Side-chain replacements in a nanobody against a Cytobacillus acetyltransferase

Target, a GNAT family acetyltransferase from Cytobacillus (possibly a single domain of the protein): MEEIGQAIIYQETYIVIKDKVTVAAFTLLSKQSEWDKHIWGSDISSRSLYIHRLAIIPTYMKKGIGRSILTWIQDNEIDKEYLKLDCVSDNIKLNNFYKYNDFELVGVTDGHSKYQKSIKKN

Starting nanobody and first baseline, numbered sequentially along the chain: QVQLVESGGGLVQAGGSLRLSCVVSGSIFDDSVFGWYRQAPGKQRELVAAITPGGGTLYVDSVKGRFTISKDNAKKTVYLQMNSLKPEDTADYFCNLLSLRQPPEDVWGQGTQVTVSS

Predicted complex (target, then binder):
């Protein structure tokens, strides 16, 4: 069963609506921000999609919204080879969330854990 | 602690205008998605308009073209300009904040009543 009722794009930021309320938001960058270049180094080939600011309201945590968002991103991306993100290394819940969703920890830079996942194709 | 205070509601005739304000206390204004919601008697609360940190906006179809959400980062204030008001716009209007910092916070104001007479 699909966990997301709606995702709406506005200037790279997506608002997820369920039951007529906003339950989550996230930002996708197809080009590196200055922060991404600092964390990852320059991506000259432009083969990565960067996930930023994934936030789910607390009452919708543990209801699969996060996994559904990650699945939706992968299903709707046709040109990129990798999903990339970073989060504060001390945030145990967020680090566990990405690990449980098959992201690979590839390093730590500036106190941030770096995660990537290959975008699967059939 | 983040608090949201709405103002600007009231009684207005159909076709009139009101501007709602939502003043945000606390430090997370720049990293938040804001929404205006409304709840009519006996109905479920529903999103009316939303604005992202980057200034992107979303409106539900019933208010598109009539309502405008905006914000002033310096004043830490979110606005809803409501034009061409209809009796069906009558509701309690709530400002909402979803913080994009970790951990995320979901904060609601107390609401302000808008009544549109025919």
């Amino acid at each position: 069963m699909e966990e997301i009722g709606q995702a709406i794009i506005y200037q790279e930021t997506y608002i997820v609506i369920k039951d007529k309320v906003t339950v989550a938001a996230f930002t996708l960058l197809s080009k590196q921000s200055e922060w991404d270049k600092h964390i990852w180094g320059s991506d000259i080939s432009s083969r990565s999609l960067y996930i930023h600011r994934l936030a789910i309201i607390p009452t919708y945590m543990k209801k699969g919204i996060g996994r559904s968002i990650l699945t939706w991103i992968q299903d709707n991306e046709i040109d990129k080879e990798y999903l990339k993100l970073d989060c504060v290394s001390d945030n145990i819940k967020l680090n566990n969330f990405y690990k449980y969703n098959d992201f690979e920890l590839v390093g730590v830079t500036d106190g941030h854990s770096k995660y990537q996942k290959s975008i699967k194709k059939n | 602690q983040v608090q949201l205070v709405e103002s600007g509601g009231g009684l207005v005739q159909a076709g009139g205008s009101l501007r709602l304000s939502c003043v945000v206390s606390g430090s997370i204004f720049d990293d938040s998605v804001f929404g205006w919601y409304r709840q009519a008697p006996g109905k479920q609360r529903e999103l009316v308009a939303a604005i992202t940190p980057g200034g992107g906006t979303l409106y539900v179809d019933s208010v598109k073209g009539r309502f405008t959400i905006s914000k002033d980062n310096a004043k830490k204030t979110v606005y809803l300009q409501m034009n061409s008001l209809k009796p069906e716009d009558t509701a309690d209007y709530f400002c909402n904040l979803l913080s994009l910092r970790q951990p995320p916070e979901d904060v609601w104001g107390q609401g302000t009543q808008v009544t549109v007479s025919s």

All structures and binding changes described here are computed predictions, not experimental observations.

(1) The first variant is D31E+T57V. Binder D31, in CDR1, forms a salt bridge with target R53, while T57, in CDR2, has no stable contact. Were the binder to take on both replacements, the predicted result would be little change in binding, so the baseline stays. E31 loses the bridge and V57 only grazes target I8. The longer acid apparently fits less well, at little net cost in this pair.

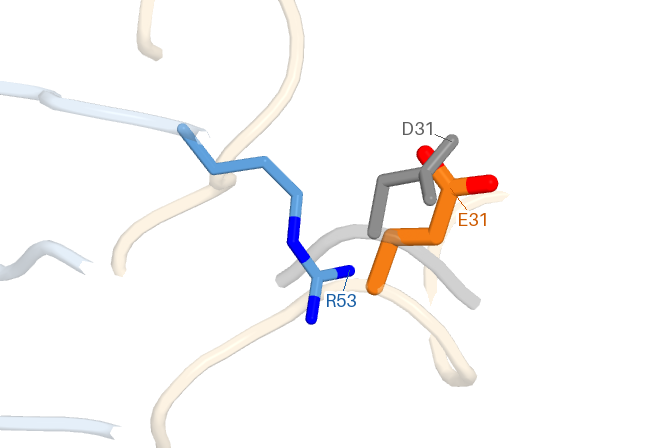
D31E beside target R53, with the old side chain in gray, the new one in orange and target residues in blue. The close-ups each come from a single predicted structure, whose polar contacts are dashed; only those that persist from model to model count as bonds in the text.

(2) G54E replaces a CDR2 glycine that just brushes target Q11. Where it is made, predicted affinity climbs, and the variant becomes the baseline. E54 packs against target Q11, hydrogen-bonds to T13 and forms a salt bridge with R53. Framework Q44 also gains a hydrogen bond to the backbone of target D19. The gain probably comes from placing a carboxylate within reach of both a hydroxyl and a positive charge.

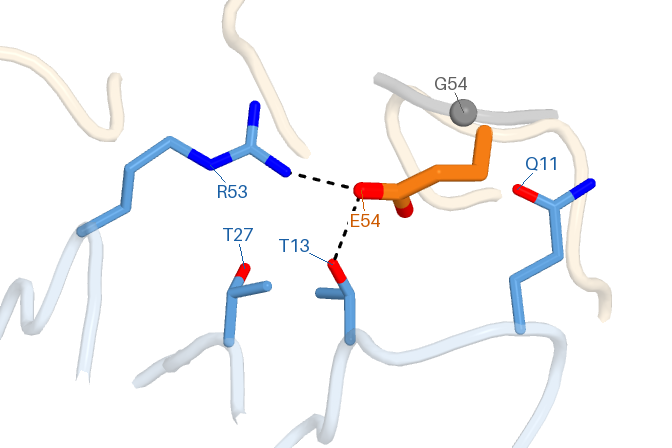
G54E with target Q11, T13, T27 and R53.

(3) L100V shortens a CDR3 leucine that lies against target A25 and R53. This variant is predicted to be strongly affinity-lowering and is dropped. No reliable bound structure emerges, so its contacts are unknown. Valine branches close to the backbone and may be too short to reach the surface that leucine covers.

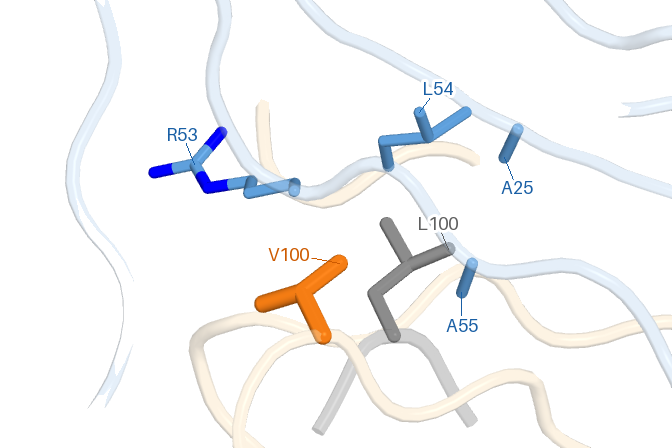
L100V with target A25, R53, L54 and A55.

(4) P53A+G56L alters CDR2, where binder P53 lightly touches target T13 and R53, and G56 grazes target Y10. With both replacements, the modelled result would be a large loss of binding, and the baseline is kept. The variant cannot be placed confidently on the target. Since the old contacts are marginal, a change in loop shape is plausible: proline restrains the backbone, and glycine permits unusual turns.

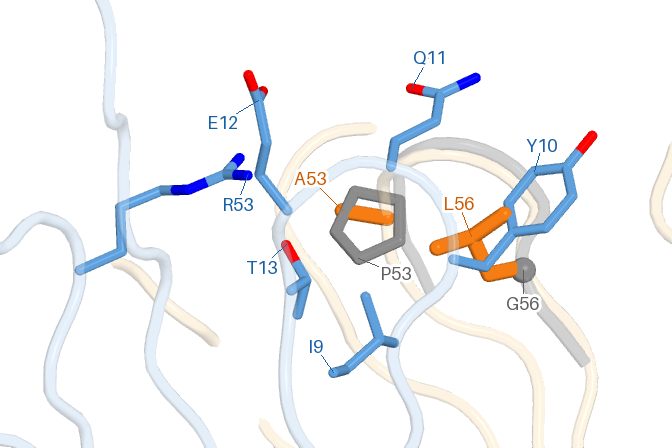
P53A+G56L laid onto the baseline's pose, near target Y10, Q11, T13 and R53.

(5) G55A+G56L replaces adjacent CDR2 glycines, both at the edge of target Y10. Where these replacements are made, computed affinity is roughly preserved, and the baseline stands. Neither new side chain finds a lasting contact, although binder P53 now packs on target T13 and E54 hydrogen-bonds to target Q11. Leucine is tolerated at 56 here, which points to P53A, or the combination, as the problem in variant 4.

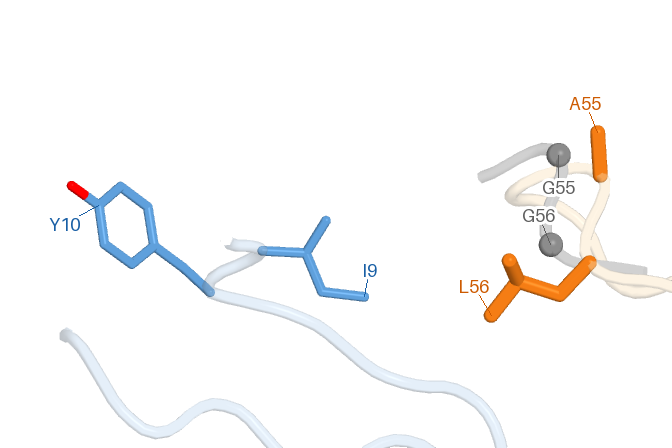
G55A+G56L near target I9 and Y10.

(6) In L58I+D106N, the CDR2 leucine being replaced covers target I8 and I17, and the CDR3 aspartate rests on target I57. The variant is predicted to be affinity-preserving and is not adopted. I58 keeps target I8 but loses I17, N106 still rests on target I57, and the backbone hydrogen bond from binder Q44 disappears. Partial hydrophobic cover at 58 seems sufficient to hold the baseline level, and the charge at 106 appears dispensable.

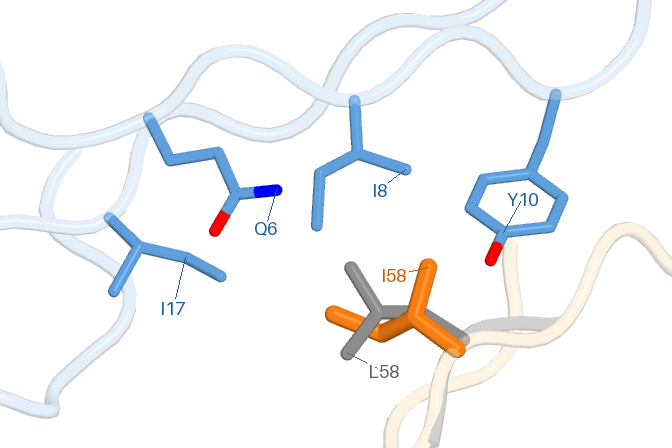
L58I with target Q6, I8, Y10 and I17.

(7) E54G+G56N removes the glutamate that engages target Q11, T13 and R53, and replaces the glycine next to target Y10. The expected result would be a loss of binding, so E54 stays in the baseline. Neither new residue holds a contact, and binder L58 comes off target I17. G56N may contribute, but undoing the replacement that helped by itself in variant 2 is the simplest explanation.

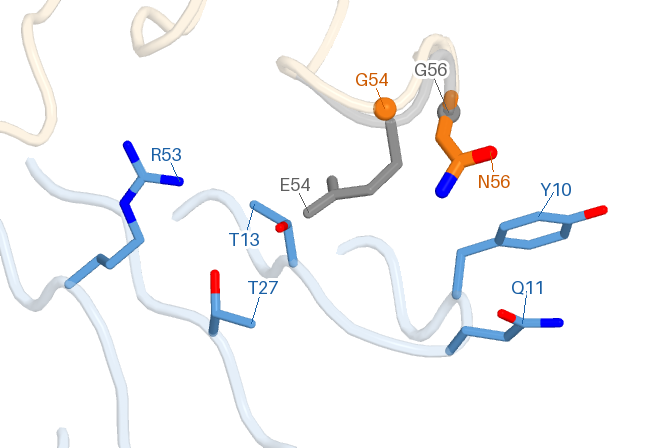
E54G+G56N with target Y10, Q11, T13 and R53.

(8) T52N+P104W changes a CDR2 threonine packed on target T13 and I15, and a CDR3 proline packed on target A55. Predicted affinity falls sharply, and the pair is discarded. W104 contacts target L54, A55, I56 and L94 and hydrogen-bonds to the L54 backbone. However, binder Q102 loses its own bond to that backbone, L100 leaves target A25, and N52 retains only target T13. The bulky indole may displace its CDR3 neighbors, and asparagine may suit the nonpolar I15 poorly. Either could outweigh the added contacts.

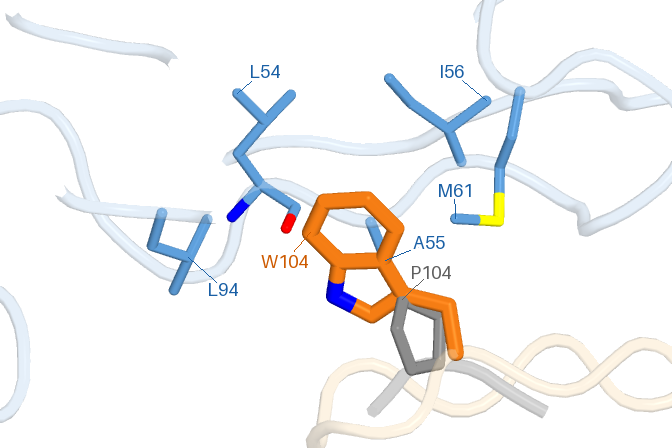
P104W with target L54, A55, I56 and L94.

(9) G55P+L58G replaces a glycine bordering target Y10 and the leucine on target I8 and I17. The variant is modelled as affinity-lowering and is set aside. P55 merely skims target Q11, and G58 skims Y10, leaving both isoleucines without this contact. Binder E54 gains a hydrogen bond to the target T13 backbone but comes close to target E12, a like charge, and Q44 loses its bond. Lost hydrophobic packing and charge repulsion are both plausible costs.

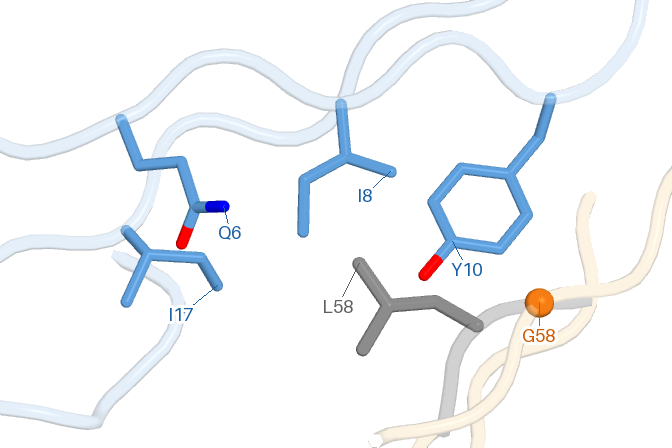
L58G with target Q6, I8, Y10 and I17.

(10) L98F+S99N alters CDR3, where L98 sits against target A24 and I57 and S99 lightly contacts target A55. Were the binder to take on this pair, the predicted result would be a large loss of binding, and the baseline is unchanged. No dependable binding mode is found. A rigid aromatic ring may not fit the leucine's space, although the effect of S99N cannot be separated out.

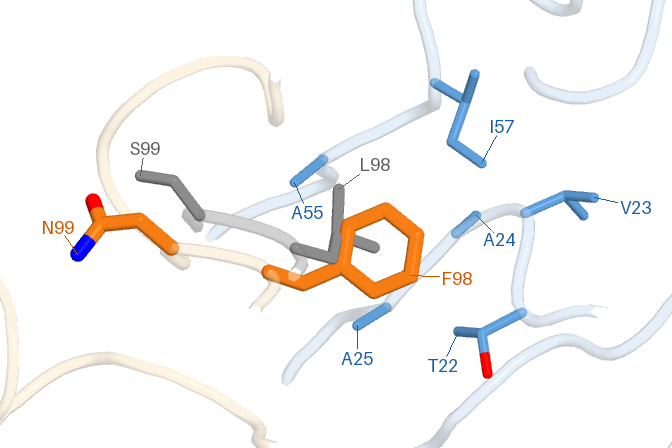
L98F+S99N near target A24, A25, A55 and I57.

(11) D31E+P53L changes the aspartate paired with target R53 and the proline that brushes target T13 and R53. Where both are made, modelled affinity slips, and neither is retained. E31 again loses the salt bridge, while L53 makes the same faint contacts as proline. Because D31E was tolerated in variant 1, on an earlier baseline, suspicion falls on losing the proline's backbone restraint.

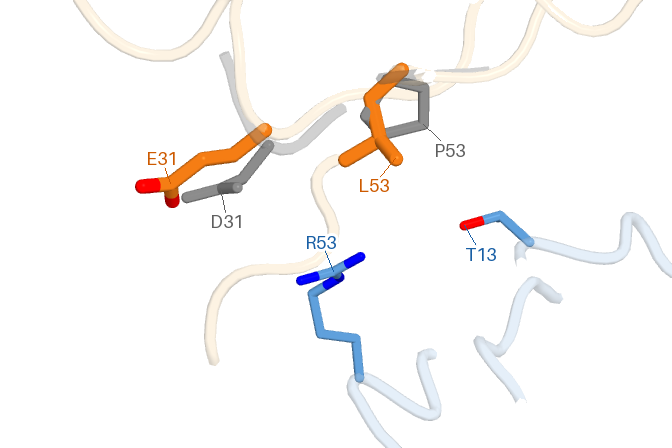
D31E+P53L with target T13 and R53.

(12) T52V+L100M replaces the threonine on target T13 and I15 and the leucine on target A25 and R53. This variant is predicted to be affinity-enhancing and becomes the baseline. V52 keeps the threonine's partners, while M100 keeps the leucine's and adds target T13 and F26. Binder P53 now packs on target R53, though E54 stops packing on target Q11 and L58 leaves target I17. Methionine's flexible reach would fit the opposite result with valine at 100, but a more nonpolar residue at 52 may also help.

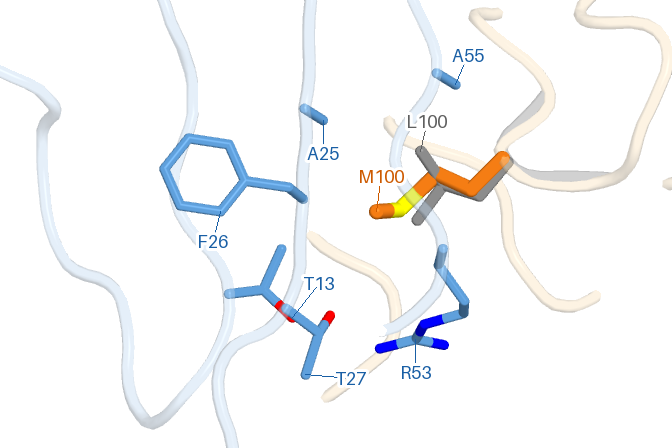
L100M with target T13, A25, F26 and R53.

(13) G56P+P104D replaces a glycine grazing target Y10 and Q11 and a proline lying on target A55 and I56. The computed result would be a severe loss of binding, so the baseline holds. The model gives no trustworthy complex. Proline at 56 could distort the CDR2 turn, while aspartate at 104 would put a charge against nonpolar residues.

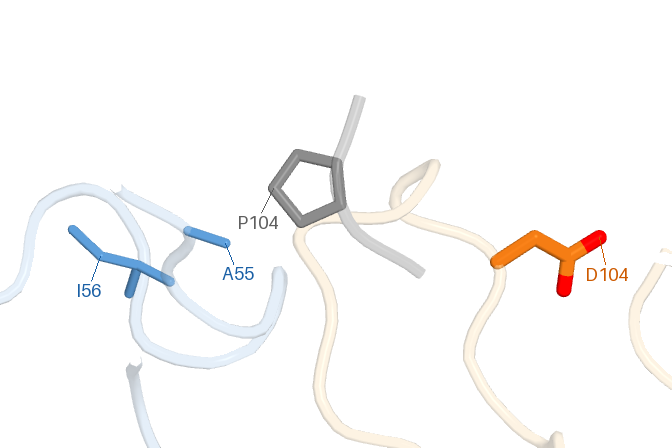
P104D laid onto the baseline's pose, beside target A55 and I56.

(14) E54Q+L98G neutralizes the glutamate bonded to target T13 and R53 and removes the side chain packed on target A24 and I57. Predicted affinity drops steeply, and the variant is not carried forward. Its position on the target is unresolved. Glutamine cannot form the salt bridge and glycine cannot supply the packing, so both losses may count.

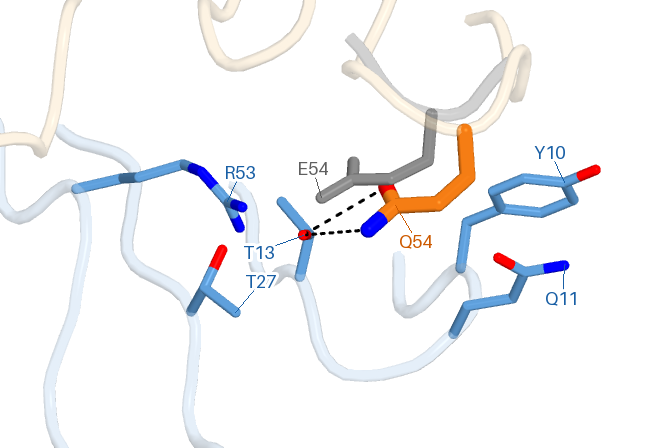
E54Q with target Q11, T13, T27 and R53.

(15) T57V+L58W changes a threonine that skims target Y10 and a leucine now packed only on target I8. The variant is computed to be affinity-enhancing and is the new baseline. W58 spans target I8, I15 and I17, whereas V57 stays peripheral. Framework Y37 loses one hydrogen bond to target T22, and binder P53 no longer packs on target R53. Tryptophan is the likelier contributor, since its broad ring suits these strand isoleucines and T57V accompanied no gain in variant 1, but it is not tested alone.

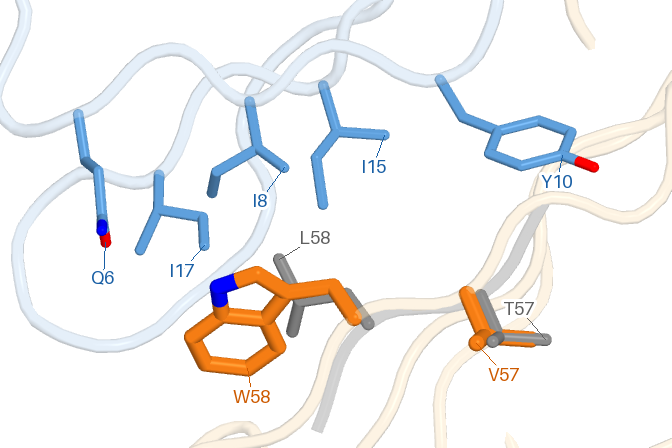
T57V+L58W with target I8, Y10, I15 and I17.

(16) D106L replaces the CDR3 aspartate resting on target I57. The predicted result would be essentially no change in binding, and D106 is retained. L106 touches the same isoleucine and gains no other partner. As with asparagine in variant 6, this contact appears fairly indifferent to side-chain polarity.

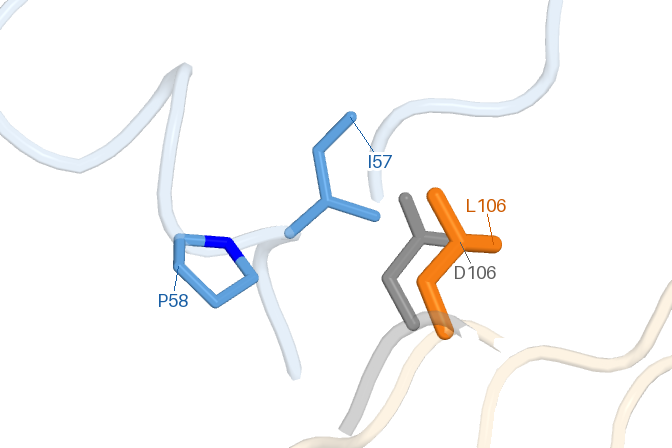
D106L with target I57 and P58.

The best design is variant 15, which carries T52V+G54E+T57V+L58W+L100M. It is predicted to bind far better than the starting nanobody, with moderate confidence in the modelled interface.

Final sequence: QVQLVESGGGLVQAGGSLRLSCVVSGSIFDDSVFGWYRQAPGKQRELVAAIVPEGGVWYVDSVKGRFTISKDNAKKTVYLQMNSLKPEDTADYFCNLLSMRQPPEDVWGQGTQVTVSS

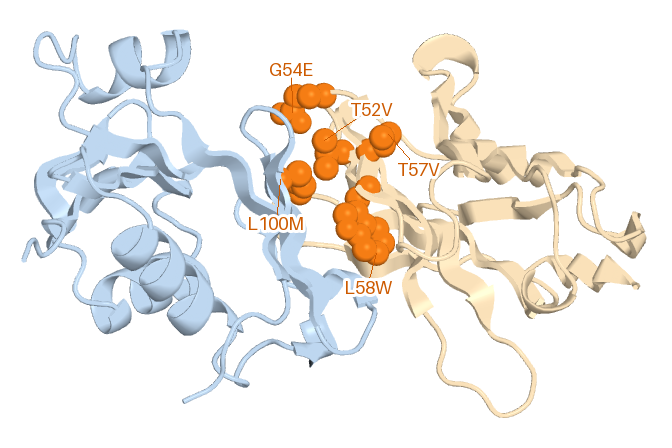
The final complex, with the target in pale blue, the binder in pale orange and the side chains that differ from the start as orange spheres.

Against this target, the predictions favor nonpolar cover of the strands together with a well-placed acid. They support a large aromatic at binder position 58 over target I8, I15 and I17, a long flexible side chain at 100 reaching target A25 and F26, and glutamate at 54 for target T13 and R53. Valine suits position 52, and leucine at 98 covers target A24 and I57. Binder D31 also pairs with target R53, Q102 bonds to the target L54 backbone, and framework Y37, Q44, E46 and L47 hold target D19 through T22, although of these only D31 is varied.

The predictions disfavor shortening 100 to valine or returning 54 to glycine. On the weaker evidence of paired replacements, they also argue against glycine at 58, asparagine at 52, proline at 56, phenylalanine or glycine at 98, and replacing the binder's prolines at 53 and 104. Positions 57 and 106 appear tolerant, with little sign of gain from the residues tried.